Target, a helix-hairpin-helix domain-containing protein from Thermodesulfobacteriota: MPAAWAAQEAGTQQAATERLNLNTATVEQLMTLKGIGEVTARAIVDYREQNGPFRAVDDLLQVRGIGEKKLEALRPFVTVE

Starting antibody Fv, numbered sequentially along each chain: VH: DVQLVESGGGLVQPGGSRKLSCSASGFISLFSILHWVRQAPEKGLEWVAYIRKLSGNTYYADTVKGRFTISRDDPKNTLFLQMTSLRSEDTAMYYCVRSDLLNVNDLRYFWGQGTTLTVSS VL: DIVMTQATSSVPVTPGESVSISCRSSKSLLGSDGNNLLYWFLQRPGQSPQLLIYRASNRASGVPDRFSGSGSGTAFTLTISRLEAEDVGVYYCMQSFGSPRTFGAGTKLELK

Predicted starting complex, target first:
């Protein structure tokens, strides 16, 4: 039991750890995300420069070009920490 | 460590077709870009095409648009370049390249050893 | 397409000297995030290229500190202080600001 349980948790943990930090990511990094082109990546950077760091992933809704559907698609791949 | 191995080159007649493959070993981050870069004999480097791993978006140099298609098989960690309507100026060493953009302070580029395509009658 | 120009195609060098290689772009490579999307690669004889410098001035992992990059906008320089014989090869600049990505024609360093 412990060995099989540990293997499952390791796989799950690995999948959950690949995230871009919204507060440090470059335009080039942001453009690797689904649905994020140059214009939207620039808008993310502009937002944090103008309004200070993102405090939560949900703050992405304040960025031009990011609605609820796009936010939910991005949520697994981004972080504010 | 990531290893990239290209295959599928060789001699092809003008107007012909060829599919290049690149097998990757090791972990490939979701925030990677997979590229084909070529180098004609005694010439410089030319970016041919790339595909973003997470989004699947593709991009092509103007010199190959409409003739070349980049694709991948993610379960097999394999990148492809399907080439059609080949011309003598497509003769080159073709490199498979992976850029890893996960860590902003440790950007990495991995290059394979290349496979040679010769387009000659 | 963004044109990358390396005006000097070949530079004969002697170990121990300091060498600078120039690269200019037809368009500013300075992104809205303050990063210059300019990269330097070295291709040693008979080898695949390897990354030296990313975002104009950051050394890639394992690259000796005698390599440094500078510049911004449309003009960039790679400097090798105290050149070693193993530093010979062809140096390429590349931009990732626009699509497609483009390389300069290369600057070859070769021993005198």
């Amino acid at each position: 039991m412990p060995a099989a349980w540990a293997a499952q948790e390791a796989g799950t943990q690995q999948a959950a750890t690949e995230r871009l930090n919204l507060n440090t990511a470059t335009v080039e990094q942001l453009m690797t995300l689904k649905g994020i082109g140059e214009v939207t990546a620039r808008a993310i950077v502009d937002y944090r420069e103008q309004n200070g760091p993102f405090r939560a992933v949900d703050d992405l809704l304040q960025v031009r070009g990011i609605g609820e559907k796009k936010l939910e698609a991005l949520r697994p791949f981004v972080t504010v920490e | 460590d990531v290893q990239l191995v290209e295959s599928g080159g060789g001699l092809v007649q003008p107007g012909g077709s060829r599919k290049l493959s690149c097998s990757a070993s090791g972990f490939i981050s979701l925030f990677s870009i997979l590229h084909w870069v070529r180098q004609a004999p005694e010439k410089g480097l030319e970016w041919v095409a790339y595909i973003r791993k997470l989004s699947g978006n593709t991009y092509y140099a103007d010199t190959v648009k409409g003739r070349f298609t980049i694709s991948r098989d993610d379960p097999k960690n394999t990148l492809f370049l399907q080439m059609t309507s080949l011309r003598s100026e497509d003769t080159a060493m073709y490199y498979c390249v992976r850029s890893d953009l996960l860590n902003v302070n440790d950007l990495r580029y991995f290059w394979g050893q290349g496979t040679t395509l010769t387009v000659s009658s | 397409d963004i044109v990358m120009t390396q005006a000097t195609s070949s530079v004969p060098v002697t170990p121990g000297e300091s060498v600078s290689i120039s690269c200019r772009s037809s368009k500013s490579l300075l992104g809205s995030d303050g990063n210059n999307l300019l990269y330097w690669f070295l291709q040693r004889p008979g080898q695949s290229p390897q990354l030296l410098i990313y975002r104009a001035s950051n050394r890639a992992s394992g690259v000796p500190d005698r390599f440094s990059g500078s510049g911004s906008g449309t003009a960039f320089t790679l400097t090798i202080s105290r050149l070693e014989a193993e530093d010979v090869g062809v140096y390429y600049c590349m931009q990732s600001f626009g699509s497609p990505r483009t390389f300069g024609a290369g600057t070859k360093l070769e021993l005198k």

The site combined loops and helices. The heavy chain covered the target's loop residues Glu18 to Leu20, Leu33, Lys34 and Phe77 and reached helical Glu28, Gln29 and Thr32, while the light chain met Thr26 to Glu28, Arg42 and Val45. All structures and binding changes here were computed, not measured in the lab. Each round altered the best design so far, the incumbent, and was compared with it.

## Round 1

Heavy-chain tyrosine 109 to phenylalanine was combined with light-chain leucine 30 to valine, aspartate 33 to glutamate and leucine 37 to phenylalanine. The variant was predicted to bind more weakly. Light-chain Asp33 had hydrogen-bonded to the backbone of target Val27, and Leu37 had rested against target Glu28. Bigger side chains may have fitted poorly there, but the variant could not be placed reliably.

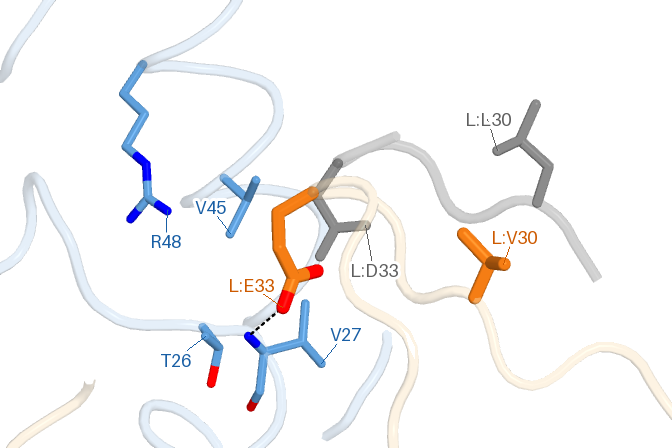
Light-chain aspartate 33 to glutamate and leucine 30 to valine near target Thr26, Val27, Val45 and Arg48, with old side chains gray, new ones orange and target residues blue. Throughout, dashed lines are the polar contacts of just the one model drawn; a bond that most other predictions lack is treated as absent in the text.

## Round 2

Light-chain aspartate 33 to serine, alone, was expected to reduce affinity sharply. No dependable binding geometry emerged. The aspartate had lain against target Thr26, Val27 and Val45, and its length and charge probably both suited the bond to the Val27 backbone. The starting design remained the incumbent.

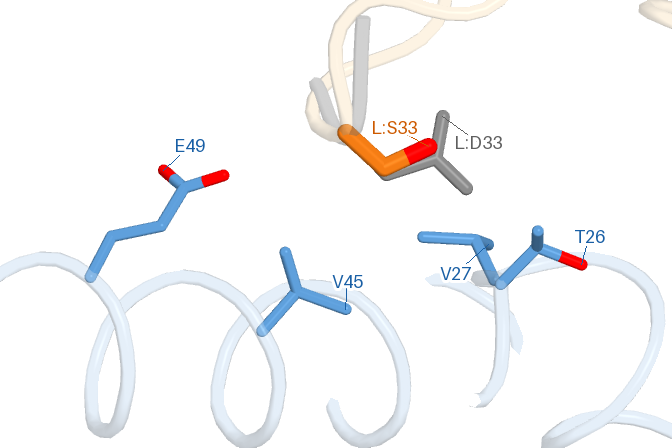
Light-chain aspartate 33 to serine beside target Thr26, Val27, Val45 and Glu49.

## Round 3

Four heavy-chain changes, phenylalanine 31 to tryptophan, arginine 52 to threonine, serine 55 to aspartate and leucine 107 to phenylalanine, were computed to be highly unfavorable. Phe31 had nestled among target Glu18, Arg19, Leu20, Thr32, Leu33 and Phe77, where tryptophan may have been too bulky. Arg52 and Ser55 had touched target Met31 and Lys34, respectively. With the new placement uncertain, no change could be singled out.

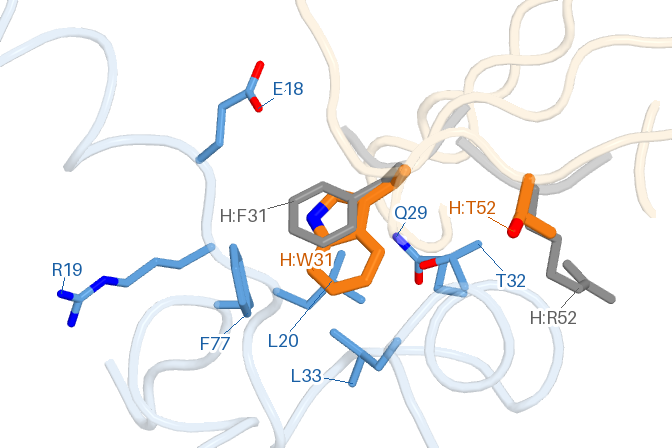
Heavy-chain phenylalanine 31 to tryptophan and arginine 52 to threonine, laid onto the earlier pose near target Glu18, Leu20, Thr32 and Phe77.

## Round 4

With heavy-chain asparagine 103 to tyrosine, the antibody was predicted to bind more tightly and became the incumbent. Both side chains in this CDR-H3 position only grazed target Gln29. Heavy-chain Ser29, however, gained a hydrogen bond to target Glu18, so the benefit may have been indirect.

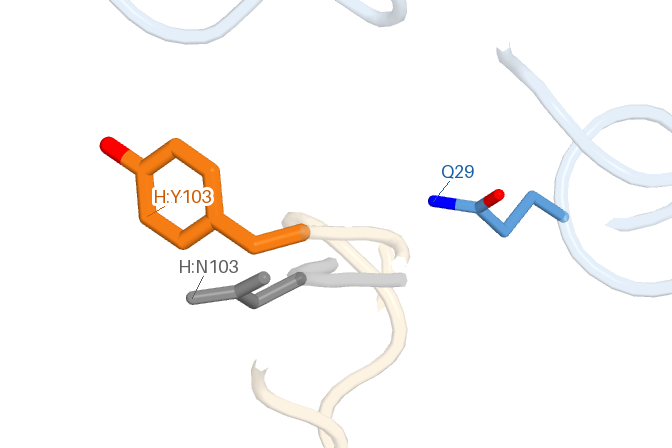
Heavy-chain asparagine 103 to tyrosine beside target Gln29.

## Round 5

Heavy-chain tyrosine 103 to glycine was predicted to be very harmful. The faint contact with target Gln29 persisted and heavy-chain Phe31 gained contact with target Thr32, but heavy-chain Leu102 came away from target Glu18. Glycine allows more backbone conformations and may have loosened CDR-H3.

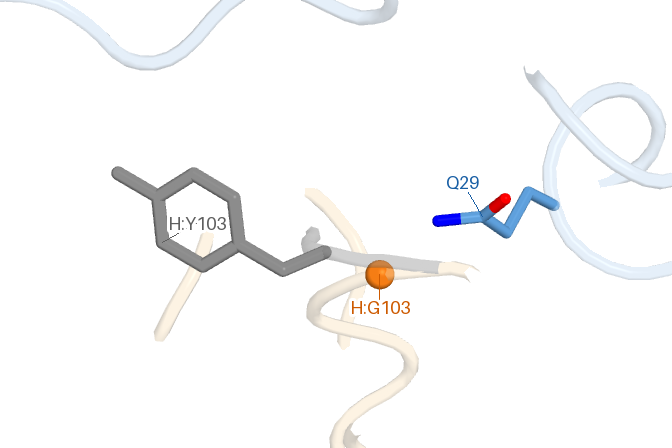
Heavy-chain tyrosine 103 to glycine beside target Gln29.

## Round 6

Heavy-chain arginine 52 to asparagine and tyrosine 109 to phenylalanine, with light-chain glycine 31 to glutamate, were expected to enhance affinity greatly. All three were carried forward. Where Arg52 had simply leaned on target Met31, Asn52 hydrogen-bonded to its backbone. Light-chain Glu31, replacing a glycine with no lasting contact, lay against target Val27 and formed a salt bridge with Arg42. Phe109 stayed off the interface.

The pose also shifted. Light-chain Asp33 left target Val27 for a salt bridge with Arg48, light-chain Ser32 traded target Arg42 for a hydrogen bond to Asp46, and heavy-chain Ile33 met target Thr32. Better polar pairing plausibly explained the gain, though no change was isolated.

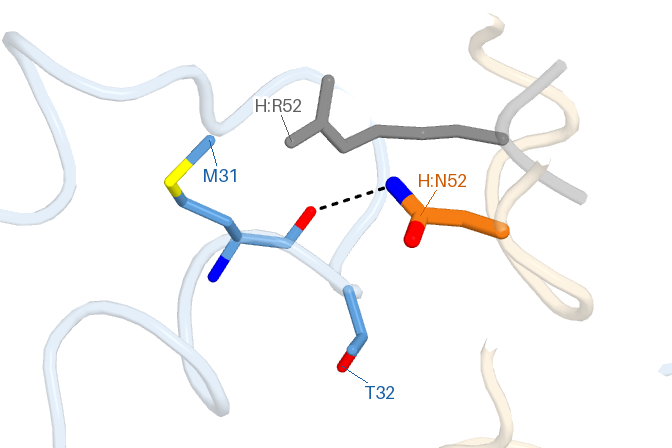
Heavy-chain arginine 52 to asparagine beside target Met31 and Thr32.

## Round 7

Light-chain serine 32 to threonine was predicted to be harmless but no improvement, so serine stayed. Either hydroxyl bonded to target Asp46, and the extra methyl group apparently mattered little.

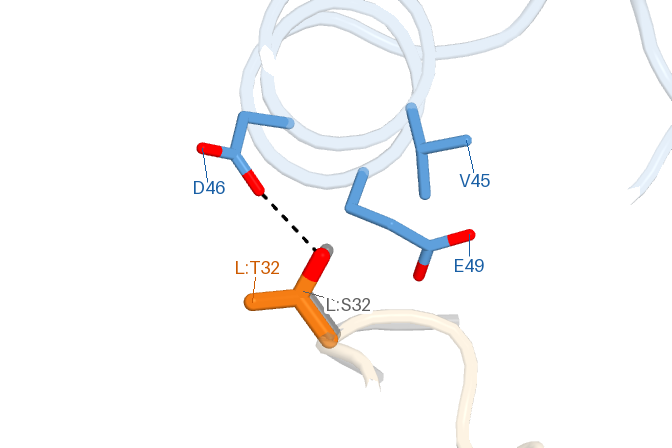
Light-chain serine 32 to threonine near target Val45, Asp46 and Glu49.

## Round 8

A variant with heavy-chain phenylalanine 31 to histidine, lysine 53 to tyrosine and tyrosine 59 to phenylalanine underperformed badly in silico. In a shifted pose, His31 hydrogen-bonded to target Thr32 and the Glu18 backbone and still touched Leu20, but no longer Arg19 or Phe77. Position 53 remained out of contact, and position 59 lost a marginal touch on target Met31. The polar bonds may have been a poor exchange for hydrophobic packing.

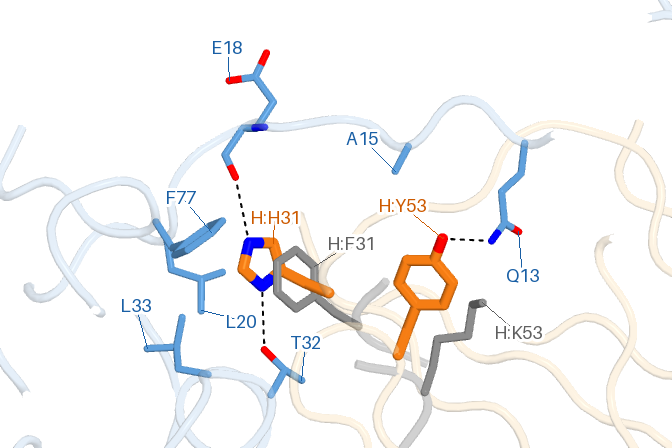
Heavy-chain phenylalanine 31 to histidine and lysine 53 to tyrosine near target Glu18, Leu20, Thr32 and Phe77.

## Round 9

Heavy-chain leucine 101 to arginine and tyrosine 103 to arginine accompanied light-chain serine 32 to arginine and arginine 101 to glycine. Binding was predicted to be much weaker. Heavy-chain Arg101 bonded to target Gln29 and the Thr24 backbone, Arg103 made no lasting contact, and light-chain Arg32 formed a salt bridge with target Asp46. Target Glu28, however, lost its salt bridge with light-chain Arg101 and its packing against heavy-chain Leu101 and light-chain Tyr39, which probably outweighed the new bonds.

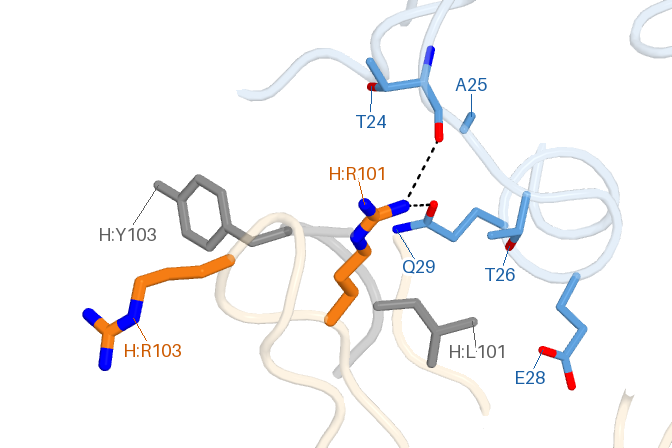
Heavy-chain leucine 101 to arginine and tyrosine 103 to arginine near target Thr24, Glu28 and Gln29.

## Round 10

Heavy-chain serine 99 to glutamine left predicted affinity about the same and was not kept. The longer side chain added a hydrogen bond to target Glu28. That carboxylate already had partners in light-chain Tyr39, Ser96 and Arg101, so another may have offered little.

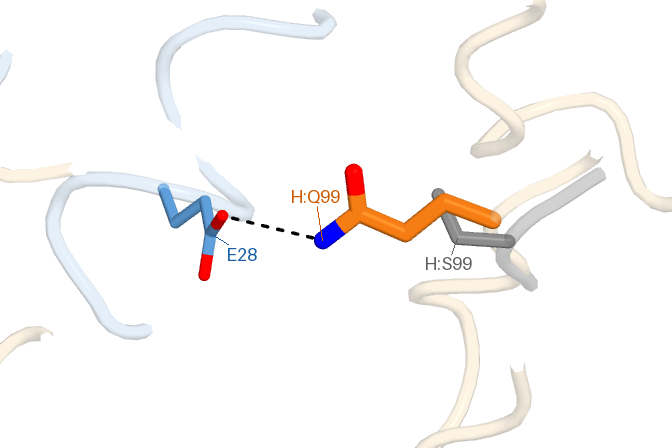
Heavy-chain serine 99 to glutamine beside target Glu28.

## Round 11

Heavy-chain leucine 101 to glutamate and leucine 102 to tyrosine, plus light-chain serine 96 to glutamate, were computed to be strongly unfavorable. Light-chain Ser96 had hydrogen-bonded to target Glu28, whereas Glu96 put a like charge beside it, making repulsion a likely contributor. Light-chain Tyr39 and heavy-chain position 101 also lost contact with Glu28. Tyr102 only skimmed the target, giving up the leucine's packing against Glu18 and backbone bond to Gln29.

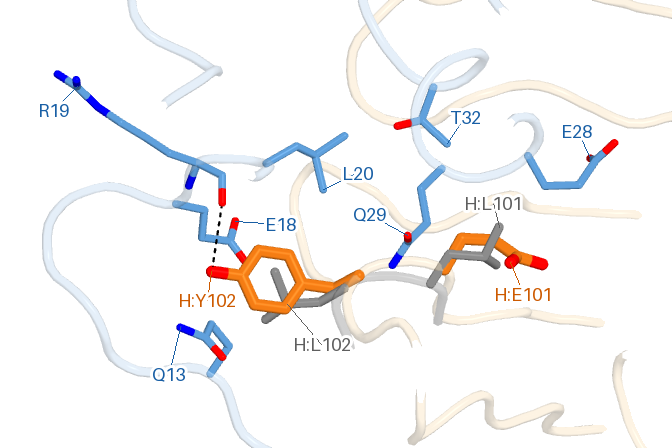
Heavy-chain leucine 102 to tyrosine and leucine 101 to glutamate near target Glu18, Glu28 and Gln29, with the old binder laid onto the new pose.

## Round 12

Heavy-chain serine 55 to glycine, with light-chain glutamate 31 to aspartate and arginine 101 to lysine, was expected to reduce affinity substantially. Gly55 kept little of serine's contact with target Lys34, and light-chain Lys101 did not reproduce the salt bridge to target Glu28. Light-chain Asp31 still paired with target Arg42, but Ser32 lost target Asp46, and Asp33 swung from target Arg48 back to Val27. Preserving charge was apparently not enough when reach and shape changed.

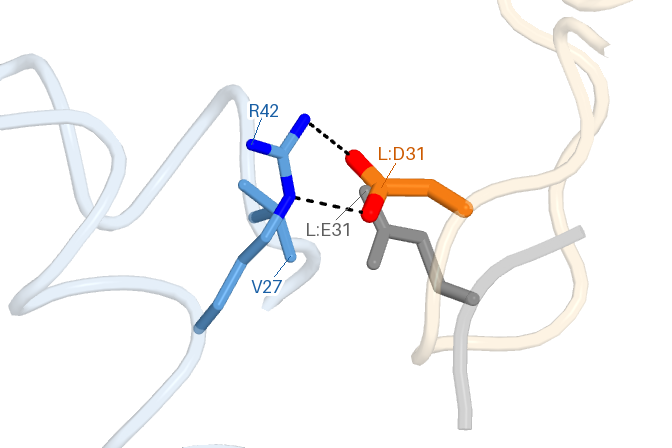
Light-chain glutamate 31 to aspartate beside target Val27 and Arg42.

## Round 13

A design with heavy-chain threonine 58 to lysine, tyrosine 103 to aspartate and asparagine 105 to aspartate, and light-chain proline 100 to threonine, outperformed the incumbent in silico and replaced it. The contacts did not explain why. Asp103 brushed target Gln29 as tyrosine had, the other three positions stayed clear of the target, and light-chain Arg55 lost contact with target Thr26. Position 103 evidently did not require an aromatic ring.

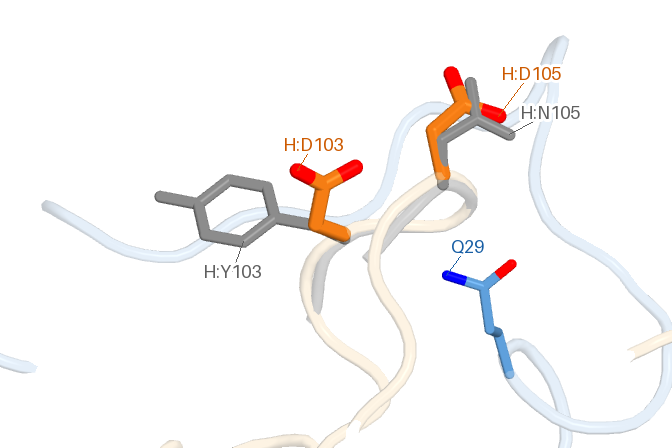
Heavy-chain tyrosine 103 to aspartate and asparagine 105 to aspartate near target Gln29.

## Round 14

Heavy-chain phenylalanine 31 to tyrosine, with light-chain glycine 98 to serine and serine 99 to proline, was predicted to be harmful. Tyr31 kept target Leu20 and Phe77 and bonded to the Glu18 backbone, but heavy-chain Phe27, Ser29 and Leu30 lost packing or bonds to Glu18. Light-chain Ser98 remained peripheral. Pro99, which has no backbone NH, replaced a backbone bond to target Glu38 with packing against Met31 and Glu38. Either loss could have contributed.

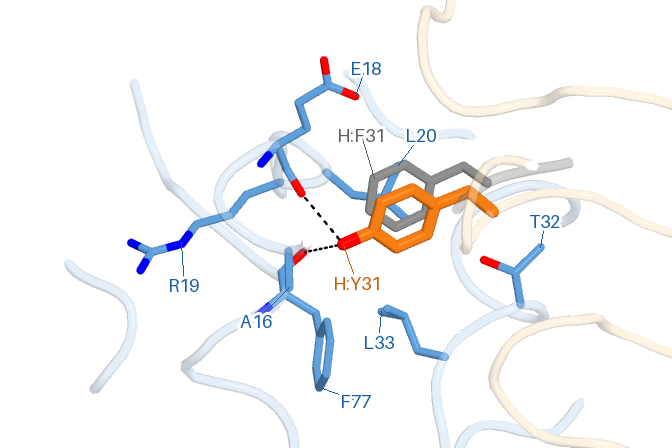
Heavy-chain phenylalanine 31 to tyrosine among target Glu18, Arg19, Leu20 and Phe77.

## Round 15

Heavy-chain serine 29 to alanine, leucine 101 to isoleucine and leucine 107 to phenylalanine were joined by light-chain serine 96 to valine. The variant was predicted to bind more weakly. Ile101 preserved the leucine's contacts, and Phe107 stayed marginal. Removing the two hydroxyls cost hydrogen bonds to target Glu18 and Glu28, and heavy-chain Leu30 also lost its backbone bond to Glu18. Leaving these carboxylates with fewer partners was the likeliest cause.

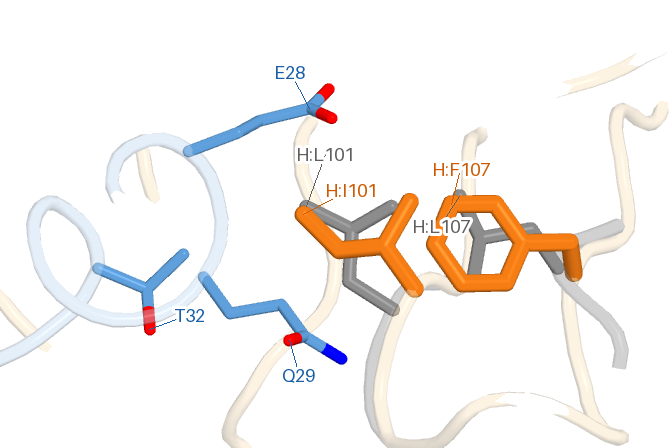
Heavy-chain leucine 101 to isoleucine and leucine 107 to phenylalanine near target Glu28, Gln29 and Thr32, with the old binder laid onto the new pose.

## The final design

The best design, from round 13, had a confidently modelled interface and was predicted to bind far more tightly than the start. It carried heavy-chain Asn52, Lys58, Asp103, Asp105 and Phe109, and light-chain Glu31 and Thr100.

Final sequence: VH: DVQLVESGGGLVQPGGSRKLSCSASGFISLFSILHWVRQAPEKGLEWVAYINKLSGNKYYADTVKGRFTISRDDPKNTLFLQMTSLRSEDTAMYYCVRSDLLDVDDLRFFWGQGTTLTVSS VL: DIVMTQATSSVPVTPGESVSISCRSSKSLLESDGNNLLYWFLQRPGQSPQLLIYRASNRASGVPDRFSGSGSGTAFTLTISRLEAEDVGVYYCMQSFGSTRTFGAGTKLELK

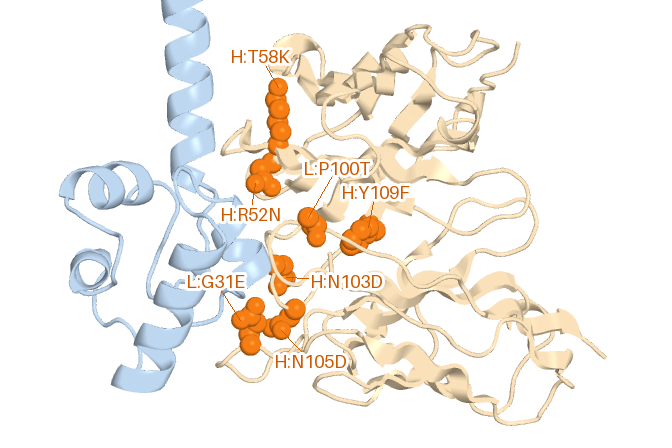
The final complex, with the target pale blue, the binder pale orange and side chains differing from the start as orange spheres.

## What the target wants

The predictions favored hydrogen-bond donors and positive charge around target Glu28, supplied by light-chain Tyr39, Ser96 and Arg101, with an aliphatic heavy-chain residue 101 against Glu28 and Gln29. They favored heavy-chain Phe31 at target Leu20 and Phe77, Ser29 and the Leu30 backbone bonding to target Glu18, and Asn52 at the target's Met31 backbone. Along the helix from target Arg42 to Arg48, they favored light-chain Glu31 and Asp33 facing the arginines, with a small hydroxyl between them for target Asp46.

Among single changes, the predictions disfavored serine at light-chain 33 and glycine at heavy-chain 103. Evidence from combined changes, and so less certain, argued against an acid beside target Glu28, removing the polar partners of target Glu18 or Glu28, and larger or more polar rings at heavy-chain 31.